Tuning a nanobody against a bacterial LysR family regulator

The target, a LysR family transcriptional regulator or one domain of it: MRFRFKVWSEIDNRPLMGPGRYRLLSSLQQTGSINAAATEVGISYRRAWAQIREMEELLGHPLVVANRGGTDGGGTRLTAEAVKLIKQYEKLSRKMDRAVSASGAMLTE

The starting nanobody: QVQLVESGGALVQPGGSLRLSCAASGFLDSGYILRWYRQAPGKEREWVAGMKAGSTPASYEDSVKGRFTISRDDARNTVYLQMNSLKPEDTAVYYCNVLSTRQYWGQGTQVTVSS

Folding the sequences together gives this model.
Amino acid sequence: MRFRFKVWSEIDNRPLMGPGRYRLLSSLQQTGSINAAATEVGISYRRAWAQIREMEELLGHPLVVANRGGTDGGGTRLTAEAVKLIKQYEKLSRKMDRAVSASGAMLTE
Amino acid sequence: QVQLVESGGALVQPGGSLRLSCAASGFLDSGYILRWYRQAPGKEREWVAGMKAGSTPASYEDSVKGRFTISRDDARNTVYLQMNSLKPEDTAVYYCNVLSTRQYWGQGTQVTVSS
């Protein structure tokens, strides 16, 4: 028997970030490109942008900015707020992994 | 909870081939992303290849396109990196990475292309 969990955050009863949006932002942090991040997570470029904009609307602040380095229109990076959001989600996920593992060990004693 | 164990790193001659394996244990949710990274001495870790679980096409860093192939065996929870036409600049520690509800990393396997 194995315990599992699913966790997401909400603002005003609207979902903000679950596993899918977490993966989109994490992929964007790695790739520096919304198109590349969308490809990696398996959604359209248009849907990736719609998800980012919905999160920004709920939060009231930007999650992405364009790079100023003069790349061929492809450079995008996360704001400090977006990086913090990713790290908060990862920290919660790590705590939940430990709690689920500890519960399984107690049940098998 | 999720553990990744790489294997298959070895010393090979330029032009040779090598297949790396990454065995995953534990539960991965249906949307997880599989990646290979590498780190050469004195350099930052760099992404090499990736694919989403399911039917998402694989993607590759430009310098390995046409030479490396990422694949998986879902029944065995194993990810592979087939490396052909190896060059000295491919020498690195290769890491398996899974992006799920957080990032999981393996310990790495050393690939050395002799020159």

The site is mostly helical, spanning target residues P19 to V41 and Y89 to S101, with loop residues R2 to V7 alongside. Nanobody numbering is sequential along the chain. All structures and outcomes here come from a model's prediction of the interface, not from experiments. Each mutant is compared with the parent sequence, the best design up to that point.

What does R35→N in CDR1 do? The mutant scores far below the parent sequence. R35 forms a salt bridge with target E40, and with the shorter, neutral asparagine the model finds no reliable binding arrangement, suggesting that this ion pair anchors the nanobody.

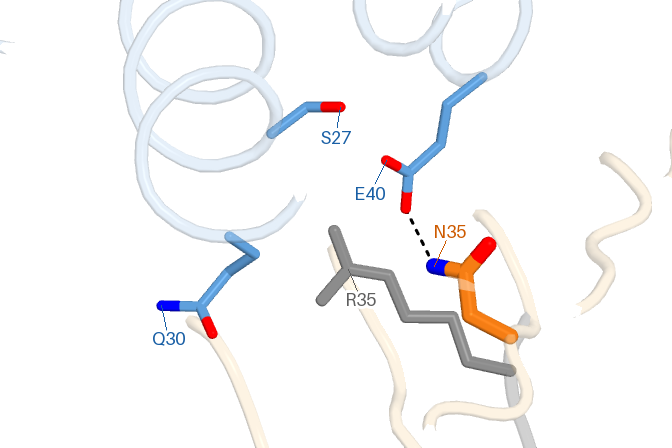
R35→N beside target S27, Q30 and E40, with the old side chain gray, the new one orange and target residues blue. Throughout, dashed lines are the polar contacts of just the one model drawn; the description keeps to bonds found in a majority of the models.

How does T101→Q in CDR3 fare? It scores above the parent and is carried forward. Threonine rests against target P19 and hydrogen-bonds to S93. Glutamine keeps the P19 contact and a backbone bond to S93, but reaches further, lying against target F5 and Y89 and hydrogen-bonding to Y89 and the backbone of F5 and V7. Its amide probably suits these polar partners. Elsewhere, nanobody W47 gains contacts with target T31 and E40, while D29 loses its salt bridge to target R23.

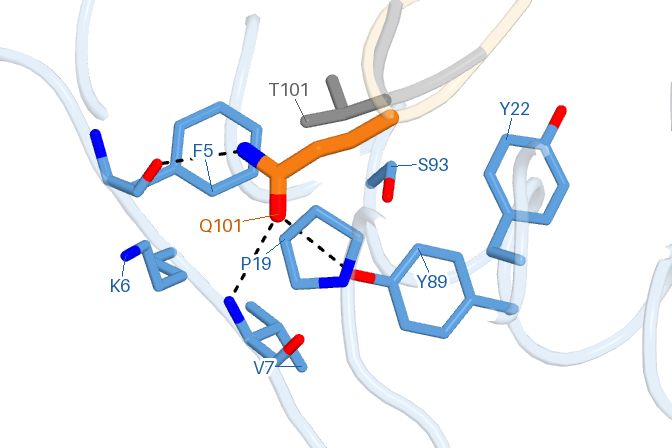
T101→Q among target F5, K6, V7, P19, Y22, Y89 and S93.

What about M51→R in CDR2? This one scores below the parent. Methionine only grazes target E40, and arginine finds no lasting partner. Nanobody W47 loses its hold on target T31 and E40, so the effect may be indirect.

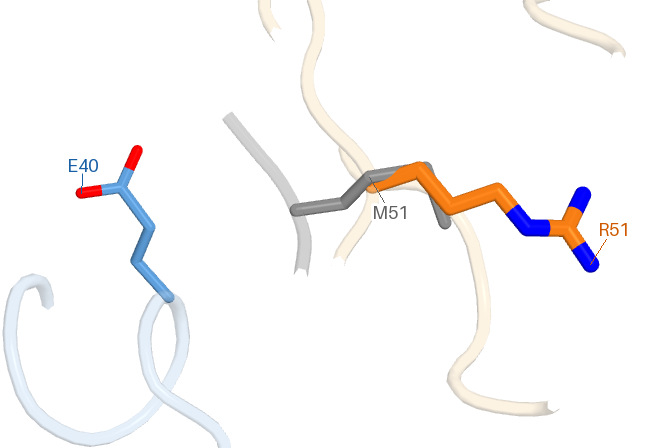
M51→R near target E40.

And S59→K, also in CDR2? The mutant scores below the parent. Serine hydrogen-bonds to the backbone of target A36, whereas lysine merely brushes T39, and the same W47 contacts disappear. A short hydroxyl side chain seems to fit this spacing better.

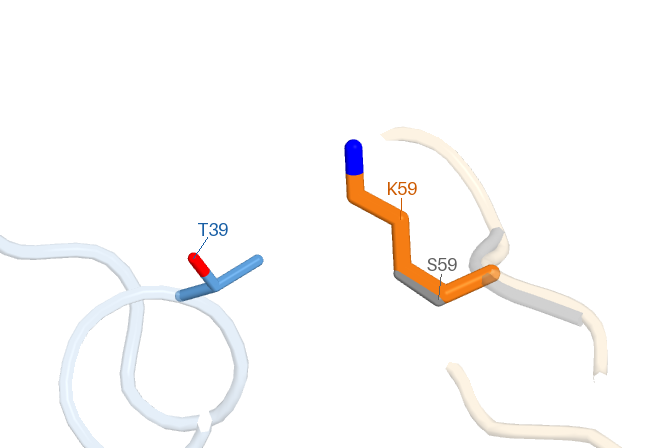
S59→K near target T39, with the old binder laid onto the new pose.

What happens when CDR3 takes L99→Y, Q101→F and R102→Y together? The result scores far below the parent. No dependable pose remains to replace leucine's packing against target Y22, R23 and S26, glutamine's hydrogen bonds or arginine's salt bridge to target D97. Three rings may crowd the site, but none can be blamed individually.

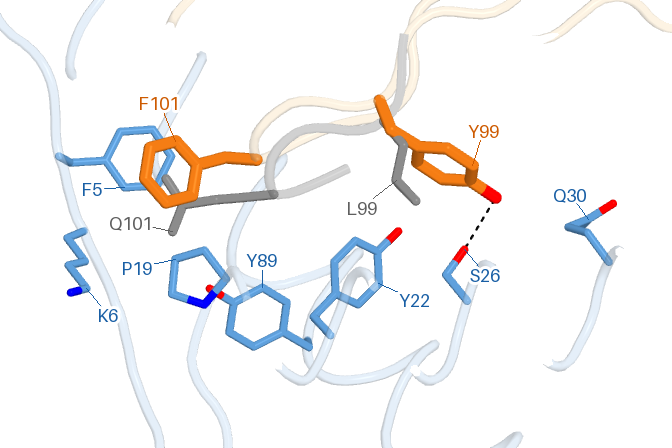
Q101→F and L99→Y among target F5, K6, P19, Y22, S26, Q30 and Y89.

How does the charge reversal R102→E turn out? It scores about level with the parent, which is retained. Glutamate still lies against target R94, but trades the salt bridge with D97 for a like-charge encounter, while nanobody Q103 gains a hydrogen bond to target E90. With both charges on the target nearby, neither sign appears preferred.

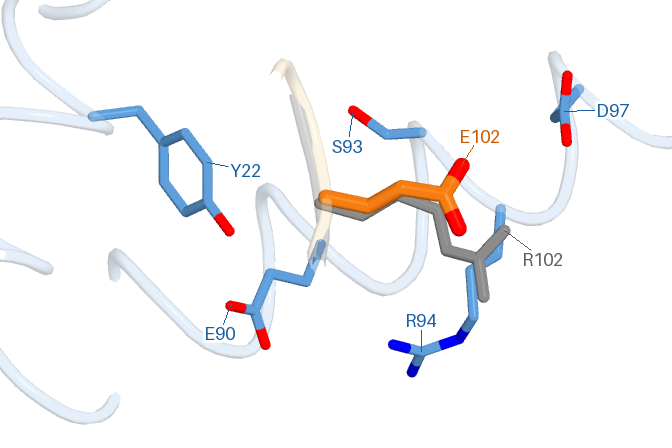
R102→E beside target Y22, E90, S93, R94 and D97.

What comes of Q101→K? It scores far below the parent. Lysine still touches target F5 and P19 and bonds to the F5 backbone, but loses V7 and Y89. It cannot accept a hydrogen bond as an amide does, and its charge is probably costly in this partly nonpolar pocket.

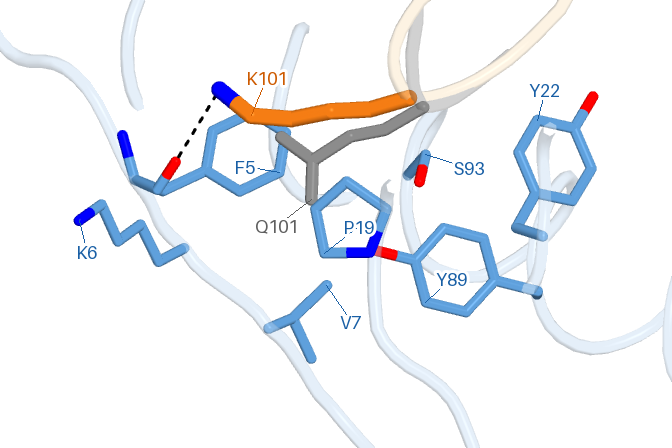
Q101→K among target F5, K6, V7, P19, Y22, Y89 and S93.

What is the effect of S100→K, next door? The mutant scores far below the parent. The backbone hydrogen bond to target R23 survives, but nanobody Q101 loses its bond to target V7, and K52 its backbone pairing with target E40. Repulsion from the target's nearby arginines is a plausible cause.

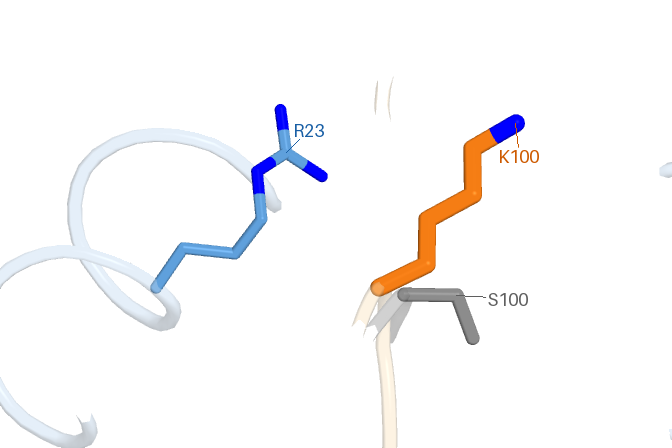
S100→K beside target R23.

Where does Q101→L land? It scores below the parent. Leucine preserves the packing on target F5 and P19 and the backbone bond to S93, but its side chain cannot hydrogen-bond and no longer meets Y89. Filling the space is apparently only part of glutamine's contribution.

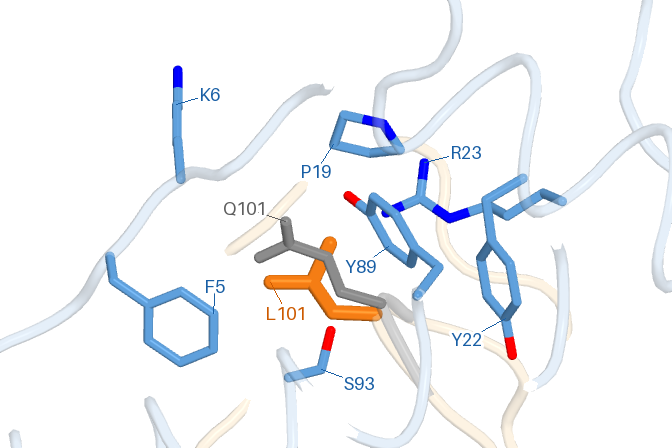
Q101→L among target F5, K6, P19, Y22, R23, Y89 and S93.

What do G31→E in CDR1 and S100→E and Q103→S in CDR3 do together? This mutant scores above the parent and replaces it. Positions 31 and 100 keep their backbone bonds to target R23, and E100 adds a salt bridge to target R4, despite approaching the acidic D97. Position 103 goes from grazing several target residues to grazing only Y22, and nanobody R35 gains hydrogen bonds to target S26 and S27. Added negative charge may suit the arginines, though the credit cannot be divided among the substitutions.

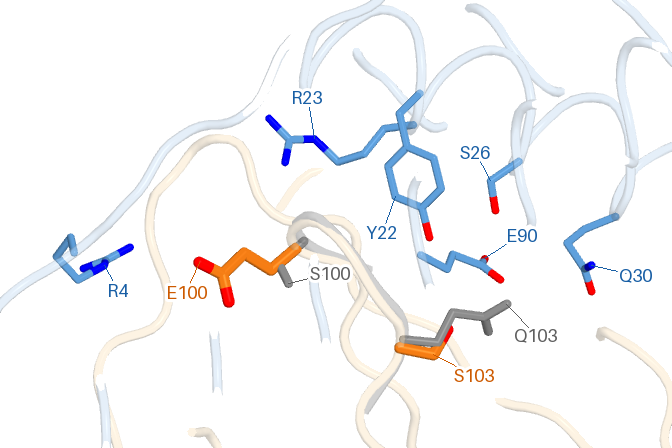
S100→E and Q103→S near target R4, Y22, R23, S26, Q30 and E90.

How does R102→H compare? It scores above the parent and is kept. Arginine pairs with target D97 but sits close to the positive R94. Histidine hydrogen-bonds to D97 instead, and packs along E90 as well as S93 and R94. A compact, largely neutral ring may suit this mixed-charge helix. The gain comes even though nanobody E100 loses its salt bridge to target R4.

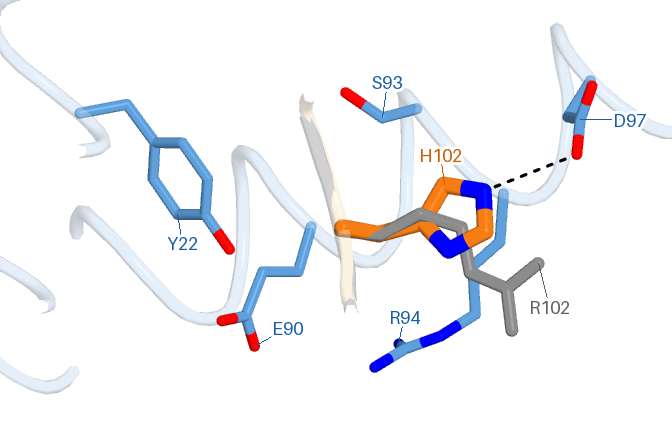
R102→H beside target Y22, E90, S93, R94 and D97.

What follows from Y32→E in CDR1? It scores about the same as the parent and is not adopted. Tyrosine's hydrogen bond to target R4 goes, and glutamate makes no stable contact. Nanobody E100 regains its bridge to R4, perhaps compensating.

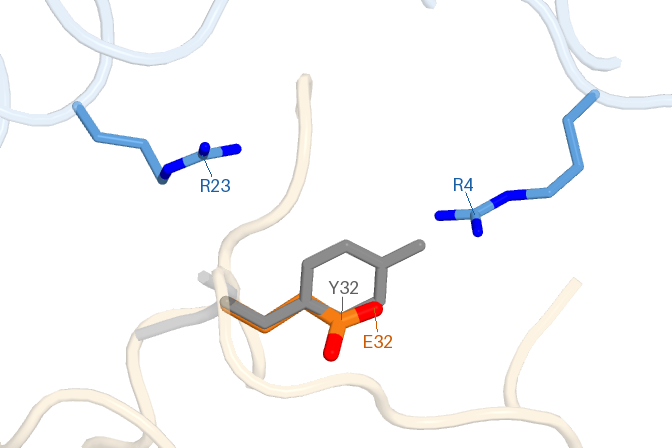
Y32→E near target R4 and R23.

And F27→Y in the same loop? The mutant roughly ties with the parent, which stays. Either ring only skims target R2 and R4, and the added hydroxyl finds no partner.

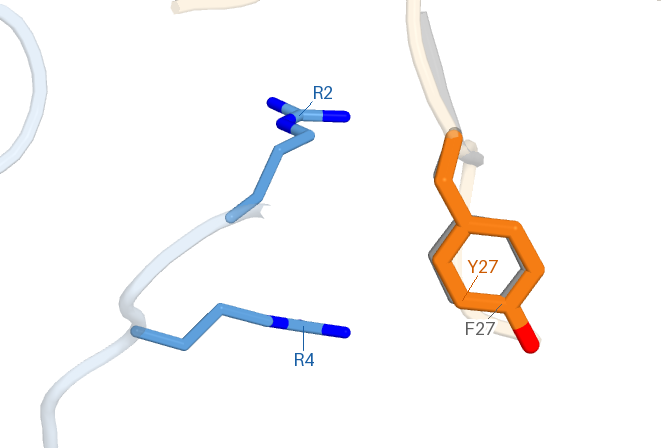
F27→Y near target R2 and R4.

How do K52→Y and A58→Y in CDR2 fare alongside Q101→W? The combination scores far below the parent, and the model cannot place it with confidence. In the parent, K52 pairs backbones with target E40 and leans on V41, A58 grazes target T39, and Q101 fills its pocket. Losing glutamine fits the earlier results at 101, but any of the three bulky rings could contribute.

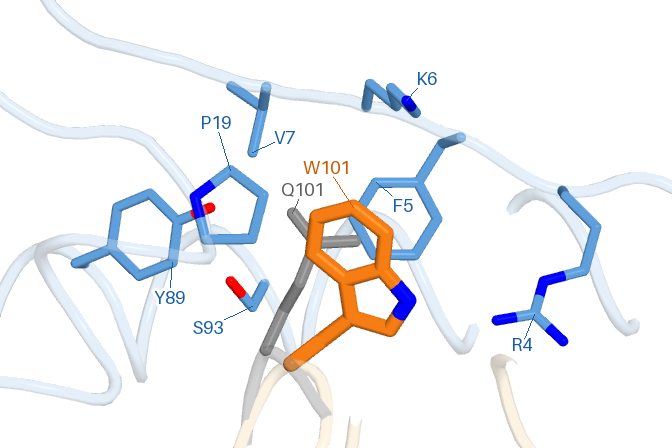
Q101→W among target R4, F5, K6, V7, P19, Y89 and S93.

What does R35→F give? It scores far below the parent, again without a trustworthy pose. Arginine here hydrogen-bonds to target S26 and both packs against and ion-pairs with E40. Since neither a small amide nor a large ring can stand in, its charge and reach probably matter together.

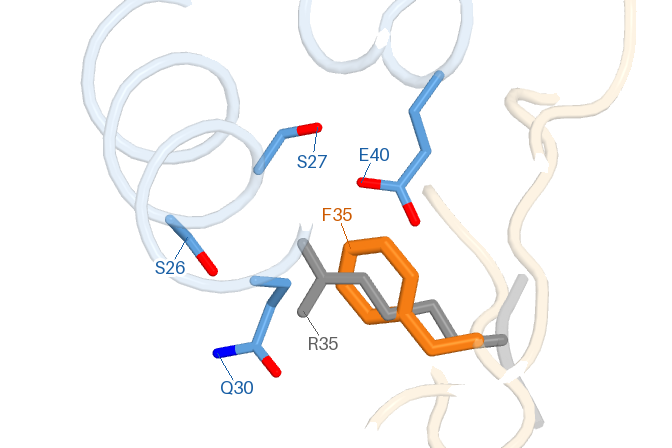
R35→F near target S26, S27, Q30 and E40, with the mutant laid onto the earlier design's pose.

What about M51→T? It scores below the parent. Both residues hardly reach target E40, so the contacts do not explain the drop. Given the arginine result too, methionine may support the shape of CDR2.

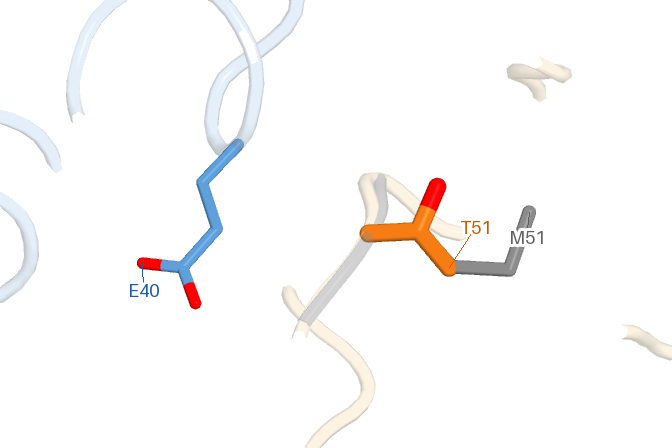
M51→T near target E40.

What happens with G50→L and S59→T in CDR2 plus the reversion E100→S? The mutant scores far below the parent. Leucine presses on target E40, which glycine scarcely meets, while nanobody R35 loses its packing there and its bond to target S26. Threonine drops serine's contacts with target A36, and position 100 keeps its backbone bond to R23. Crowding around E40 is possible, but no single substitution is isolated.

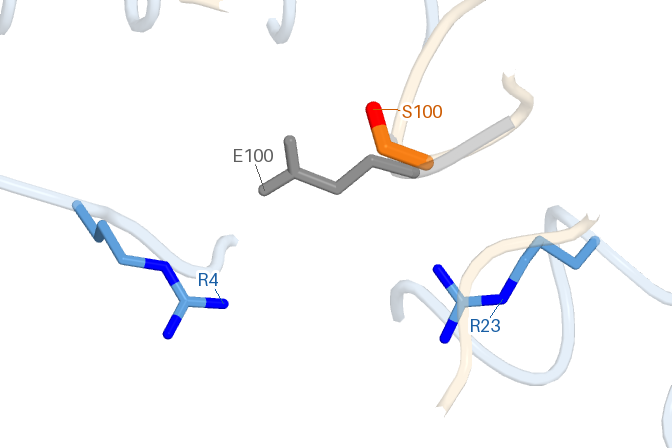
E100→S near target R4 and R23.

How does H102→F perform? It scores about even with the parent, so histidine stays. Phenylalanine lies against target S93, R94 and D97, while the hydrogen bonds to D97 from nanobody positions 102 and 104 both vanish and the bridge from E100 to target R4 returns. Ring packing may count for more here than hydrogen bonding.

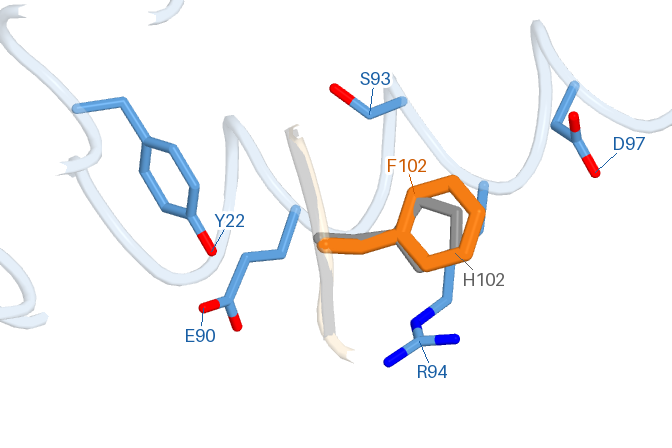
H102→F beside target Y22, E90, S93, R94 and D97.

What does A58→G do? It scores below the parent. Both residues make only marginal contact with target T39, but the neighboring nanobody S59 stops packing on target A36. Glycine may leave this stretch too flexible.

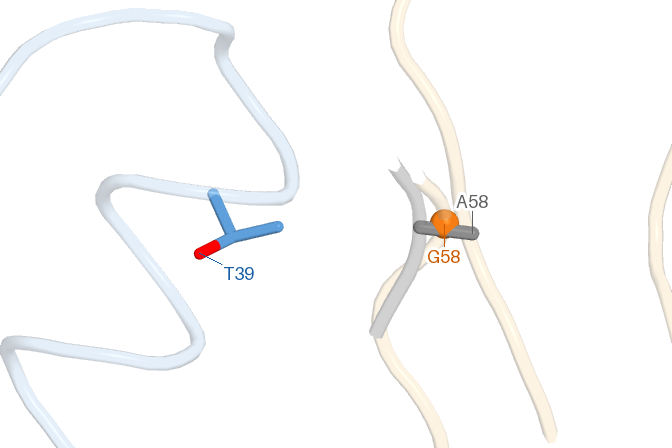
A58→G near target T39.

The best design overall carries G31→E, S100→E, T101→Q, R102→H and Q103→S. It scores far above the starting nanobody, and its interface is predicted with confidence.

Its sequence is: QVQLVESGGALVQPGGSLRLSCAASGFLDSEYILRWYRQAPGKEREWVAGMKAGSTPASYEDSVKGRFTISRDDARNTVYLQMNSLKPEDTAVYYCNVLEQHSYWGQGTQVTVSS

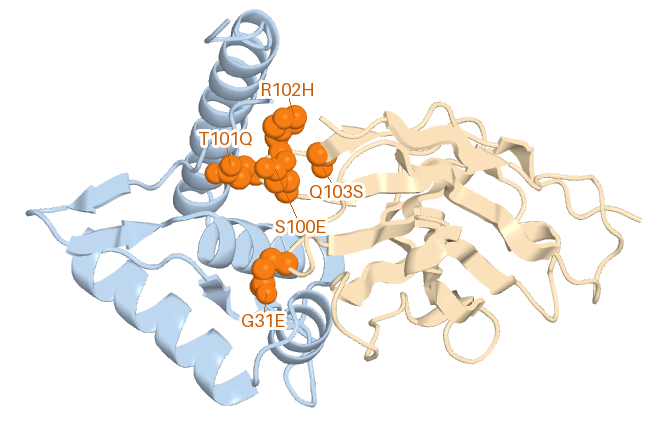
The whole final complex, with the target pale blue, the binder pale orange and side chains that differ from the start as orange spheres.

The predictions favor two main anchors on the nanobody: arginine at 35, paired with target E40, and glutamine at 101, hydrogen-bonding to target Y89 and the F5 and V7 backbone. At 102 they prefer a ring, histidine or phenylalanine, against target S93 and R94. Positions 31 and 100 hold target R23 through their backbones and accept glutamate, although its benefit is seen only in combination. In CDR2, the model favors keeping M51, A58 and the small S59 that bonds to target A36, whereas positions 27 and 32 tolerate the changes tried. It disfavors replacing either anchor, putting lysine at 59, 100 or 101, and adding several bulky rings at once.